# Substitutions in a nanobody against an HTH gntR-type protein

The target is an HTH gntR-type domain-containing protein from Actinomycetes.

Target sequence: MTTSSPSTVGRIVRAPKTAELIATDLRRQIVKGDLQPGATLPPEVQLMGQYGVSRPTLREAFRILETETLIIVRRGSRGGAQVMTPDSSVAARYVGLLLQLRQTTVLDVYEARMVVEPYCARLLAKRRTTADLADMRQCIADLSAVVEAGIEAVPDARLWTDLTYQFHVLIFERCGNQTLAVQCEVLAEIVATHLHQTIVQGFSADNAPAARFRRTIRSYEKMVGFVEAKDAEAAEAHWRSHMEGAGKTIFADQPRDRPVVDLFN

Starting nanobody, numbered sequentially: EVQLLESGGGLVQPGGSLRLSCAASGRFFRPRAMAWFRQAPGKERELVSEISWLGRTNYADSVKGRFTISRDNSKNTLYLQMNSLKPEDTAVYYCNAKLGWGFYGEDYWGQGTLVTVSS

The predicted pose of the binder on its target:
Amino acid sequence: MTTSSPSTVGRIVRAPKTAELIATDLRRQIVKGDLQPGATLPPEVQLMGQYGVSRPTLREAFRILETETLIIVRRGSRGGAQVMTPDSSVAARYVGLLLQLRQTTVLDVYEARMVVEPYCARLLAKRRTTADLADMRQCIADLSAVVEAGIEAVPDARLWTDLTYQFHVLIFERCGNQTLAVQCEVLAEIVATHLHQTIVQGFSADNAPAARFRRTIRSYEKMVGFVEAKDAEAAEAHWRSHMEGAGKTIFADQPRDRPVVDLFN
Amino acid sequence: EVQLLESGGGLVQPGGSLRLSCAASGRFFRPRAMAWFRQAPGKERELVSEISWLGRTNYADSVKGRFTISRDNSKNTLYLQMNSLKPEDTAVYYCNAKLGWGFYGEDYWGQGTLVTVSS
């Protein structure tokens, strides 16, 4: 017989918050896959009965899960909650904040990417599928089409930047190691806007020579060749050299002490 | 500037089918994700289906097995094949695209197409 009740001198003995326990149970079902992304949770009345709790207590559990981006709660009538597919942007925001508090530079983050992404390239070469090669080749074909149309035929540099970013994402998303993929996603998202702005500003330097863009495409073609051949050591070495060269170009006319910023500001 | 234009909505009987299309303006359009959302009168907009740029799909439980999302990159077009339609599927259906990466990413929305399922 254990009960939480007010004690003499104003002390309160507290039980664990029931809403946190409900949130923990639902979170486990989501993580285990018993509740899939896109699934709708049972109606609130049903869940209230199953957990033996009031609607306010259930709603607090939903707020916990919604803050974690595991569900989205519909407003209005007795709409339910839908299980979400969280992405790396939430983690990137928290890591980005920590890096801002440490006054970390964009170059510092890029250097960290040069440690991790080349190893992803190594793993991709060992583990690639025919679909991985097809996706990489499609990205190169899209980049080639941009160059063939000429820089002035493309309204801005956004498309080029997005496609080069997608090629990097293919390397770490398809490497077969989920931990490295998440780490690379977080780092890439933290600096993506800074790098995008820098590359776009480079386009304003009188339609940057087409030779630079063709060099990037040739570098990507080499990468695909090493991945196709399953040459893990060459893939890693090539991607490291590629990122080192790209970094020199990207940071050539930029302050090396440019801090990481949360673009939400 | 990217514009999304939905089409294919209309009035259909329960059990019927419709195919929604969402055409994107521009020659080179490679969003990181595209999705269909719907909003019934008096309700909030809800995710129906999503497809990532790598081809990974997901569906709301209420439409699994009945709806199929797909895209055609050569035509910059997103599709939603809707089979075995129910009155509960009545809503305005919106096309969504996420362009850009990191914190700079932008959501683009179409103006919507009405789907009415009734006798």

All structures and binding effects here are computed predictions, not experimental measurements.

## Trial 1

The binder's Arg32 forms salt bridges with target Asp87 and Glu189, Trp53 rests against target Gln166, Val169 and Leu170, and Phe103 meets target Ala92, Arg93 and Leu263. What do Arg32Lys, Trp53Phe and Phe103Gly do together?

Prediction: The variant is expected to be a far weaker binder, so the starting design stays. It has no reliable placement on the target, and no single substitution can be blamed.

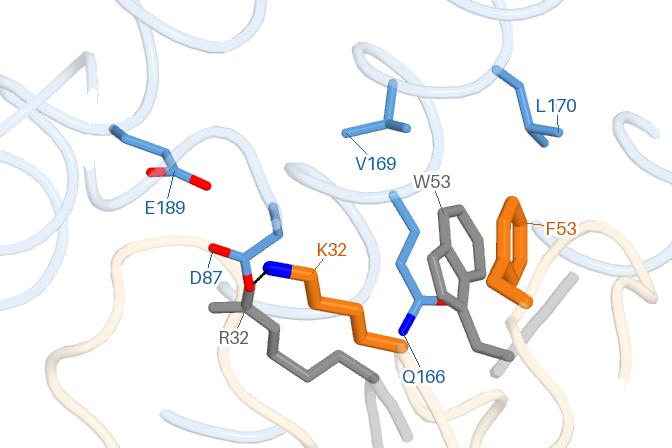
Trp53Phe and Arg32Lys (old side chains gray, new orange) with target Asp87, Gln166, Val169 and Glu189 (blue). These views use one predicted model apiece and draw its polar contacts as dashes; the discussion ignores those that don't recur across predictions.

## Trial 2

Binder Asn58 only grazes target Thr85. How does Asn58Tyr fare alongside Phe103Gly?

Prediction: The pair comes out far behind the starting design and is dropped. The modelled complex is too uncertain for its contacts to explain why.

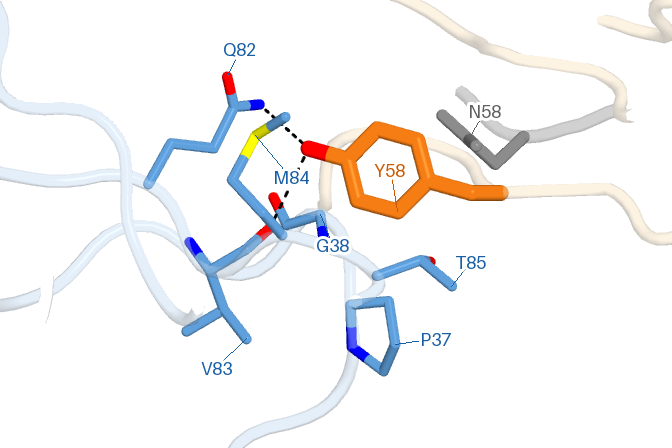
Asn58Tyr with target Pro37, Gly38, Gln82, Met84 and Thr85.

## Trial 3

In the binder's CDR3 loop, Trp101 lies against target Asp162, Tyr165, Gln166 and Val169. Tyr104 meets target Thr193 and His196, and Glu106 pairs with target Arg158. What follows from Trp101Arg, Tyr104Phe and Glu106Asp?

Prediction: The set is predicted to be strongly deleterious and is discarded. No dependable complex emerges. Replacing a broad aromatic surface with a charge may be costly, but that change is not isolated.

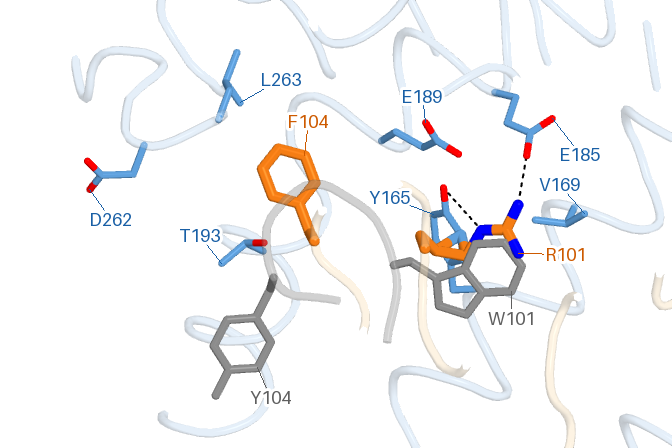
Trp101Arg and Tyr104Phe with target Tyr165, Val169, Glu189 and Thr193.

## Trial 4

Binder Leu54 brushes target Leu170, Glu173 and Arg174, while Gly102 skims target Glu189 and Ala192. What is the effect of Leu54Ser with Gly102Ala?

Prediction: They are expected to hurt greatly and are not kept. The binder's position becomes uncertain, perhaps because leucine's hydrophobic bulk or glycine's backbone freedom matters.

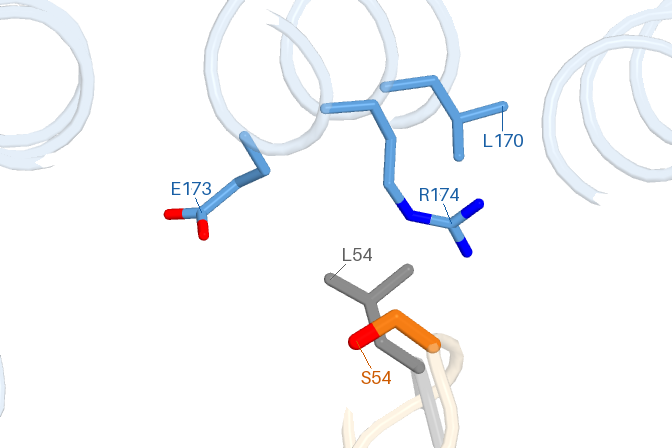
Leu54Ser with target Leu170, Glu173 and Arg174.

## Trial 5

Phe28, in the binder's CDR1, covers target Ala145, Val146, Ala149 and Leu159. What happens when Phe28Thr accompanies Asn58Tyr?

Prediction: The variant comes out ahead and becomes the best design so far. Thr28 retains only target Leu159, but Tyr58 packs against target Pro37, Gly38 and Met84 and hydrogen-bonds to Gln82. Binder Arg56 also gains a salt bridge to target Glu173. The ring plausibly covers a surface that asparagine cannot reach, although either substitution may contribute.

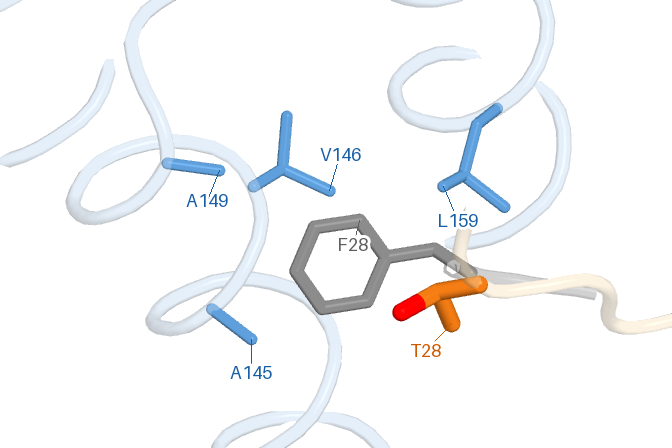
Phe28Thr with target Ala145, Val146, Ala149 and Leu159.

## Trial 6

Binder Gly100 lightly contacts target Asp162. Tyr104 now hydrogen-bonds to that aspartate and lies against target Ala192, Thr193 and His196. How do Gly100Ser and Tyr104Gln fare?

Prediction: A much weaker binder is expected, and neither is retained. With no trustworthy complex, lost aromatic packing is only a possible cause.

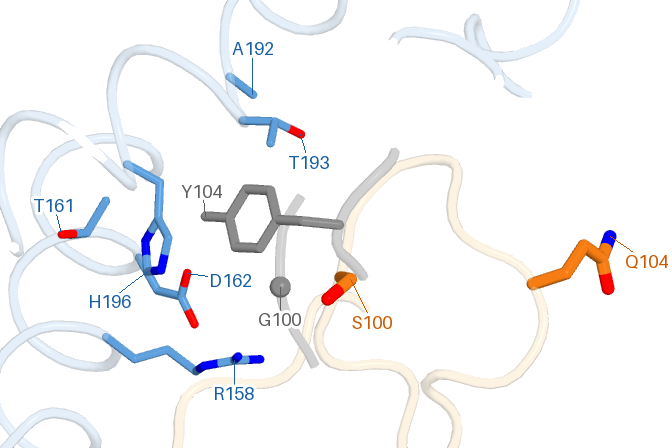
Tyr104Gln and Gly100Ser, overlaid on the earlier design's pose, with target Asp162, Thr193 and His196.

## Trial 7

Binder Arg32 now just grazes target Asp87, Ser52 has no stable partner, and Leu99 brushes target Arg158. What do Arg32Lys, Ser52Asn and Leu99Ser do?

Prediction: The set is predicted to be roughly neutral and is not adopted. Lys32 and Ser99 skim target Glu189 and Asp162 respectively, Asn52 remains unengaged, and binder Arg27 loses target Pro155. Exchanging marginal contacts probably changes little.

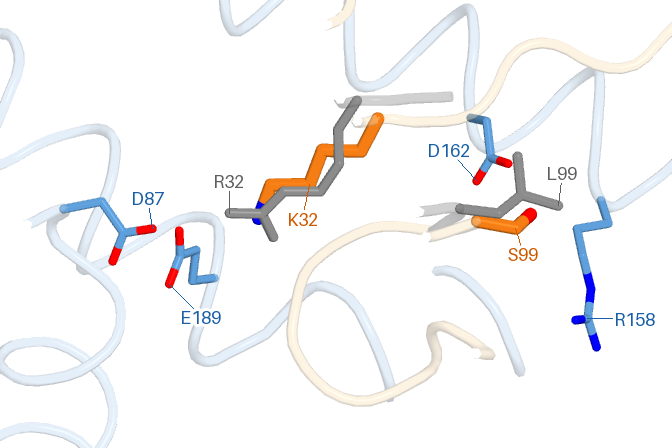
Arg32Lys and Leu99Ser with target Asp87, Arg158, Asp162 and Glu189.

## Trial 8

Binder Arg56 pairs with target Glu173, and Gly102 sits near target Glu189 and Ala192. What comes of Arg56Asn with Gly102Tyr?

Prediction: The variant falls far behind the best design so far and is dropped. It has no convincing placement. Removing a salt bridge or crowding the loop with a ring could each be responsible.

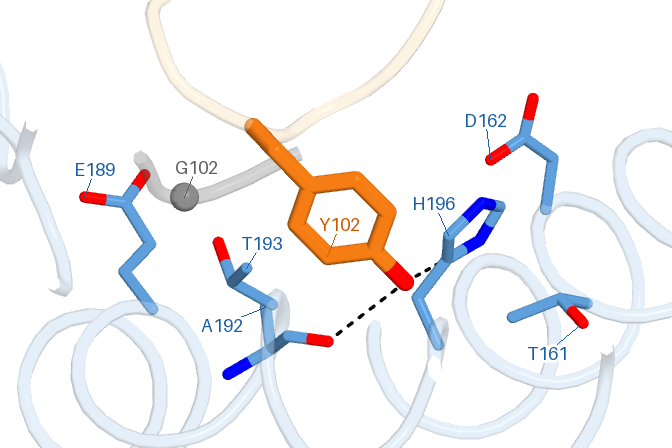
Gly102Tyr with target Asp162, Glu189, Ala192 and Thr193.

## Trial 9

Binder Met34 makes no lasting target contact, Trp53 rests on target Gln166, Val169 and Leu170, and Leu99 grazes target Arg158. What about Met34Ser, Trp53Phe and Leu99Ser?

Prediction: A stronger binder is expected, and all three carry forward. Phe53 keeps tryptophan's partners, while Ser99 hydrogen-bonds to target Asp162. Binder Arg32 regains target Glu189 and Leu54 engages target Val169 and Arg174, though Tyr104 loses its packing against target Thr193. A smaller ring seems sufficient, and a hydroxyl suits the aspartate. Still, Leu99Ser also appears in the neutral seventh trial, so its context probably matters.

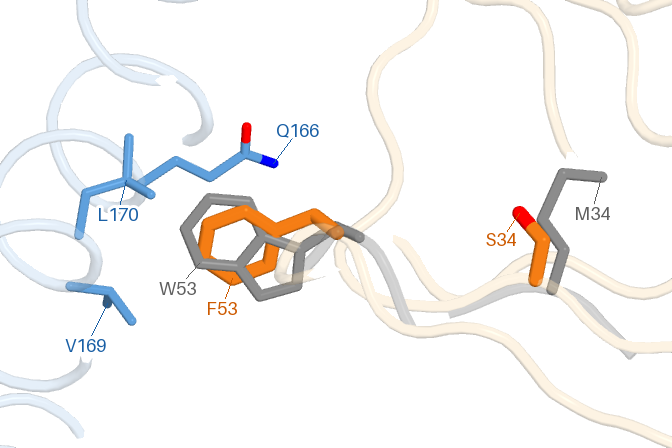
Trp53Phe and Met34Ser with target Gln166, Val169 and Leu170.

## Trial 10

Binder Thr28 touches target Leu159, Ser99 bonds to target Asp162, and Gly100 skims target Arg158 and Asp162. How do Thr28Val, Ser99Arg and Gly100Arg fare?

Prediction: They are expected to hurt and are set aside. Val28 adds target Asp142, and Arg99 and Arg100 form salt bridges with target Asp162 and Glu189 respectively. However, binder Arg27 loses target Asp156, Arg30 loses target Leu159, and Trp101 trades target Gln166 for His196. The bulky arginines may gain their partners by displacing neighbours.

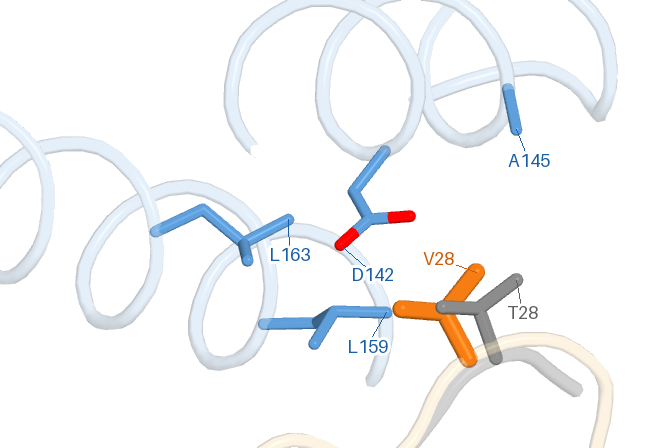
Thr28Val with target Asp142, Ala145, Leu159 and Leu163.

## Trial 11

Binder Arg30 stretches along target Leu159 and Leu163 and forms a salt bridge with Asp142. Binder Gly105 brushes target Arg158. What do Arg30Ser and Gly105Ile do?

Prediction: The pair is predicted to be highly deleterious and is discarded. Ser30 keeps target Leu163 and adds a hydrogen bond to Gln166, but loses Asp142 and Leu159. Ile105 finds no steady partner. Arginine's reach and charge are probably missed, though isoleucine may also strain CDR3.

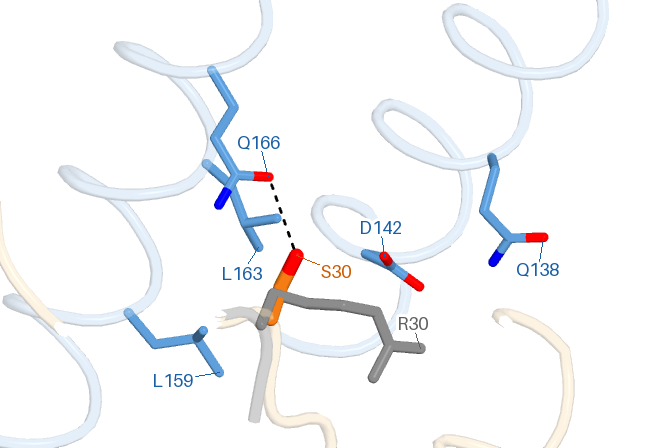
Arg30Ser with target Asp142, Leu159, Leu163 and Gln166.

## Trial 12

Besides its ring contacts, binder Tyr58 hydrogen-bonds to target Gln82 and the Val83 backbone. Binder Phe103 now lies against target Leu263, Phe264 and Asn265. What follows from Tyr58Phe with Phe103Gly?

Prediction: The pair is predicted to be beneficial, giving a new best design so far. Phe58 packs against target Pro37, Gly38, Gln82 and Met84, and Gly103 preserves a backbone hydrogen bond to target Thr193. Contacts are mostly lost, including those of binder Arg32 and Trp101 with target Glu189, so they do not explain the gain. Comparison with the first two trials suggests that the effect of Phe103Gly depends on the surrounding sequence.

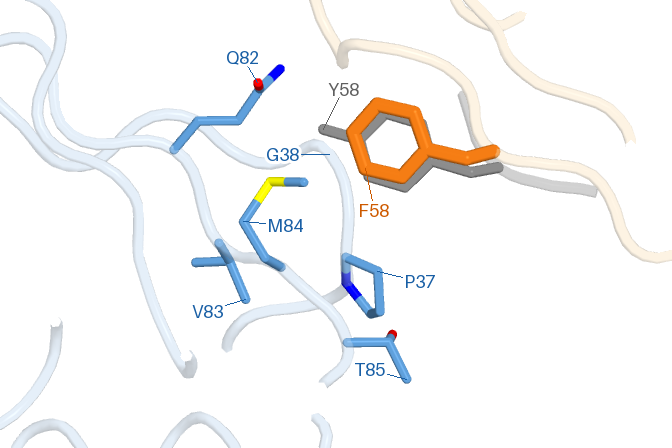
Tyr58Phe with target Pro37, Gly38, Gln82, Val83 and Met84.

## Trial 13

Binder Leu54 touches target Val169 and Glu173. Binder Tyr104 nestles among target Arg158, Thr161, Ala192 and His196 and hydrogen-bonds to Asp162. What is the effect of Leu54Val with Tyr104Gly?

Prediction: The variant comes out far behind and is dropped. Val54 loses target Val169, and Gly104 keeps only a backbone bond to target Arg158. Binder Ser99 loses its hydrogen bond and Glu106 its salt bridge, suggesting that the ring braces the loop, although valine may share the blame.

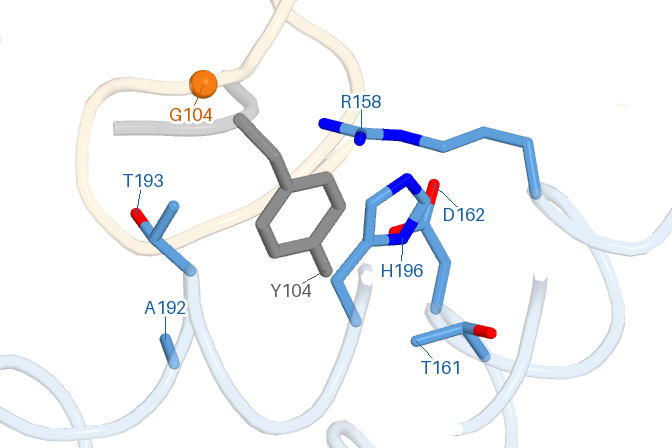
Tyr104Gly with target Arg158, Thr161, Asp162, Ala192 and His196.

## Trial 14

Binder Arg30 and Glu106 form salt bridges with target Asp142 and Arg158 respectively. How do Arg30His and Glu106Asp fare?

Prediction: The result is expected to be a weaker binder, and neither is kept. His30 preserves the packing without the salt bridge, while Asp106 does the reverse. Binder Arg27 also approaches the like-charged target Arg158. The longer side chains likely help by supplying both packing and charge pairing.

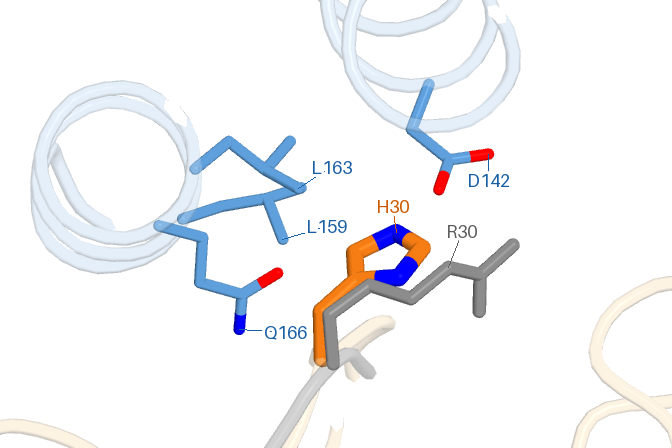
Arg30His with target Asp142, Leu159, Leu163 and Gln166.

## The final design and what the target wants

The best design overall, from trial 12, is expected to be a far stronger binder than the start. It carries Phe28Thr, Met34Ser, Trp53Phe, Asn58Phe, Leu99Ser and Phe103Gly.

Final sequence: EVQLLESGGGLVQPGGSLRLSCAASGRTFRPRASAWFRQAPGKERELVSEISFLGRTFYADSVKGRFTISRDNSKNTLYLQMNSLKPEDTAVYYCNAKSGWGGYGEDYWGQGTLVTVSS

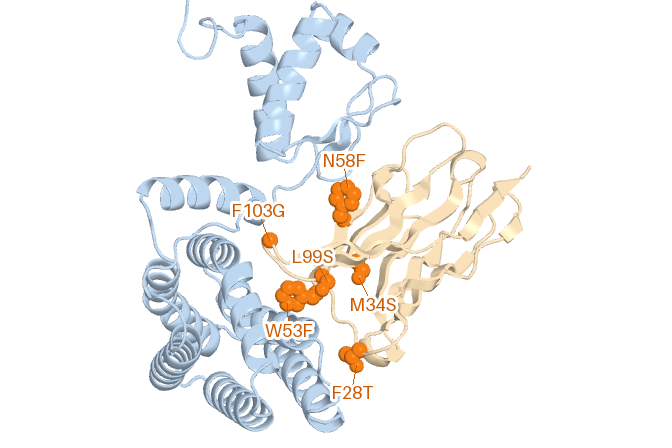
The final complex, with the target pale blue, the binder pale orange and side chains that differ from the start as orange spheres.

The predictions favor aromatic side chains at the binder's main packing sites: Phe53 against target Gln166 and Val169, Phe58 against target Pro37 and Met84, Trp101 against target Tyr165, and Tyr104 between target Arg158 and His196. They also favor long, charged residues, with binder Arg30, Arg56 and Glu106 facing target Asp142, Glu173 and Arg158 respectively, and a small hydrogen-bond donor at binder position 99 beside target Asp162.

They disfavor shortening binder Arg30, removing the ring of Trp101 or Tyr104, and enlarging Gly100, Gly102 or Gly105. Because every trial combines substitutions, each preference remains an inference.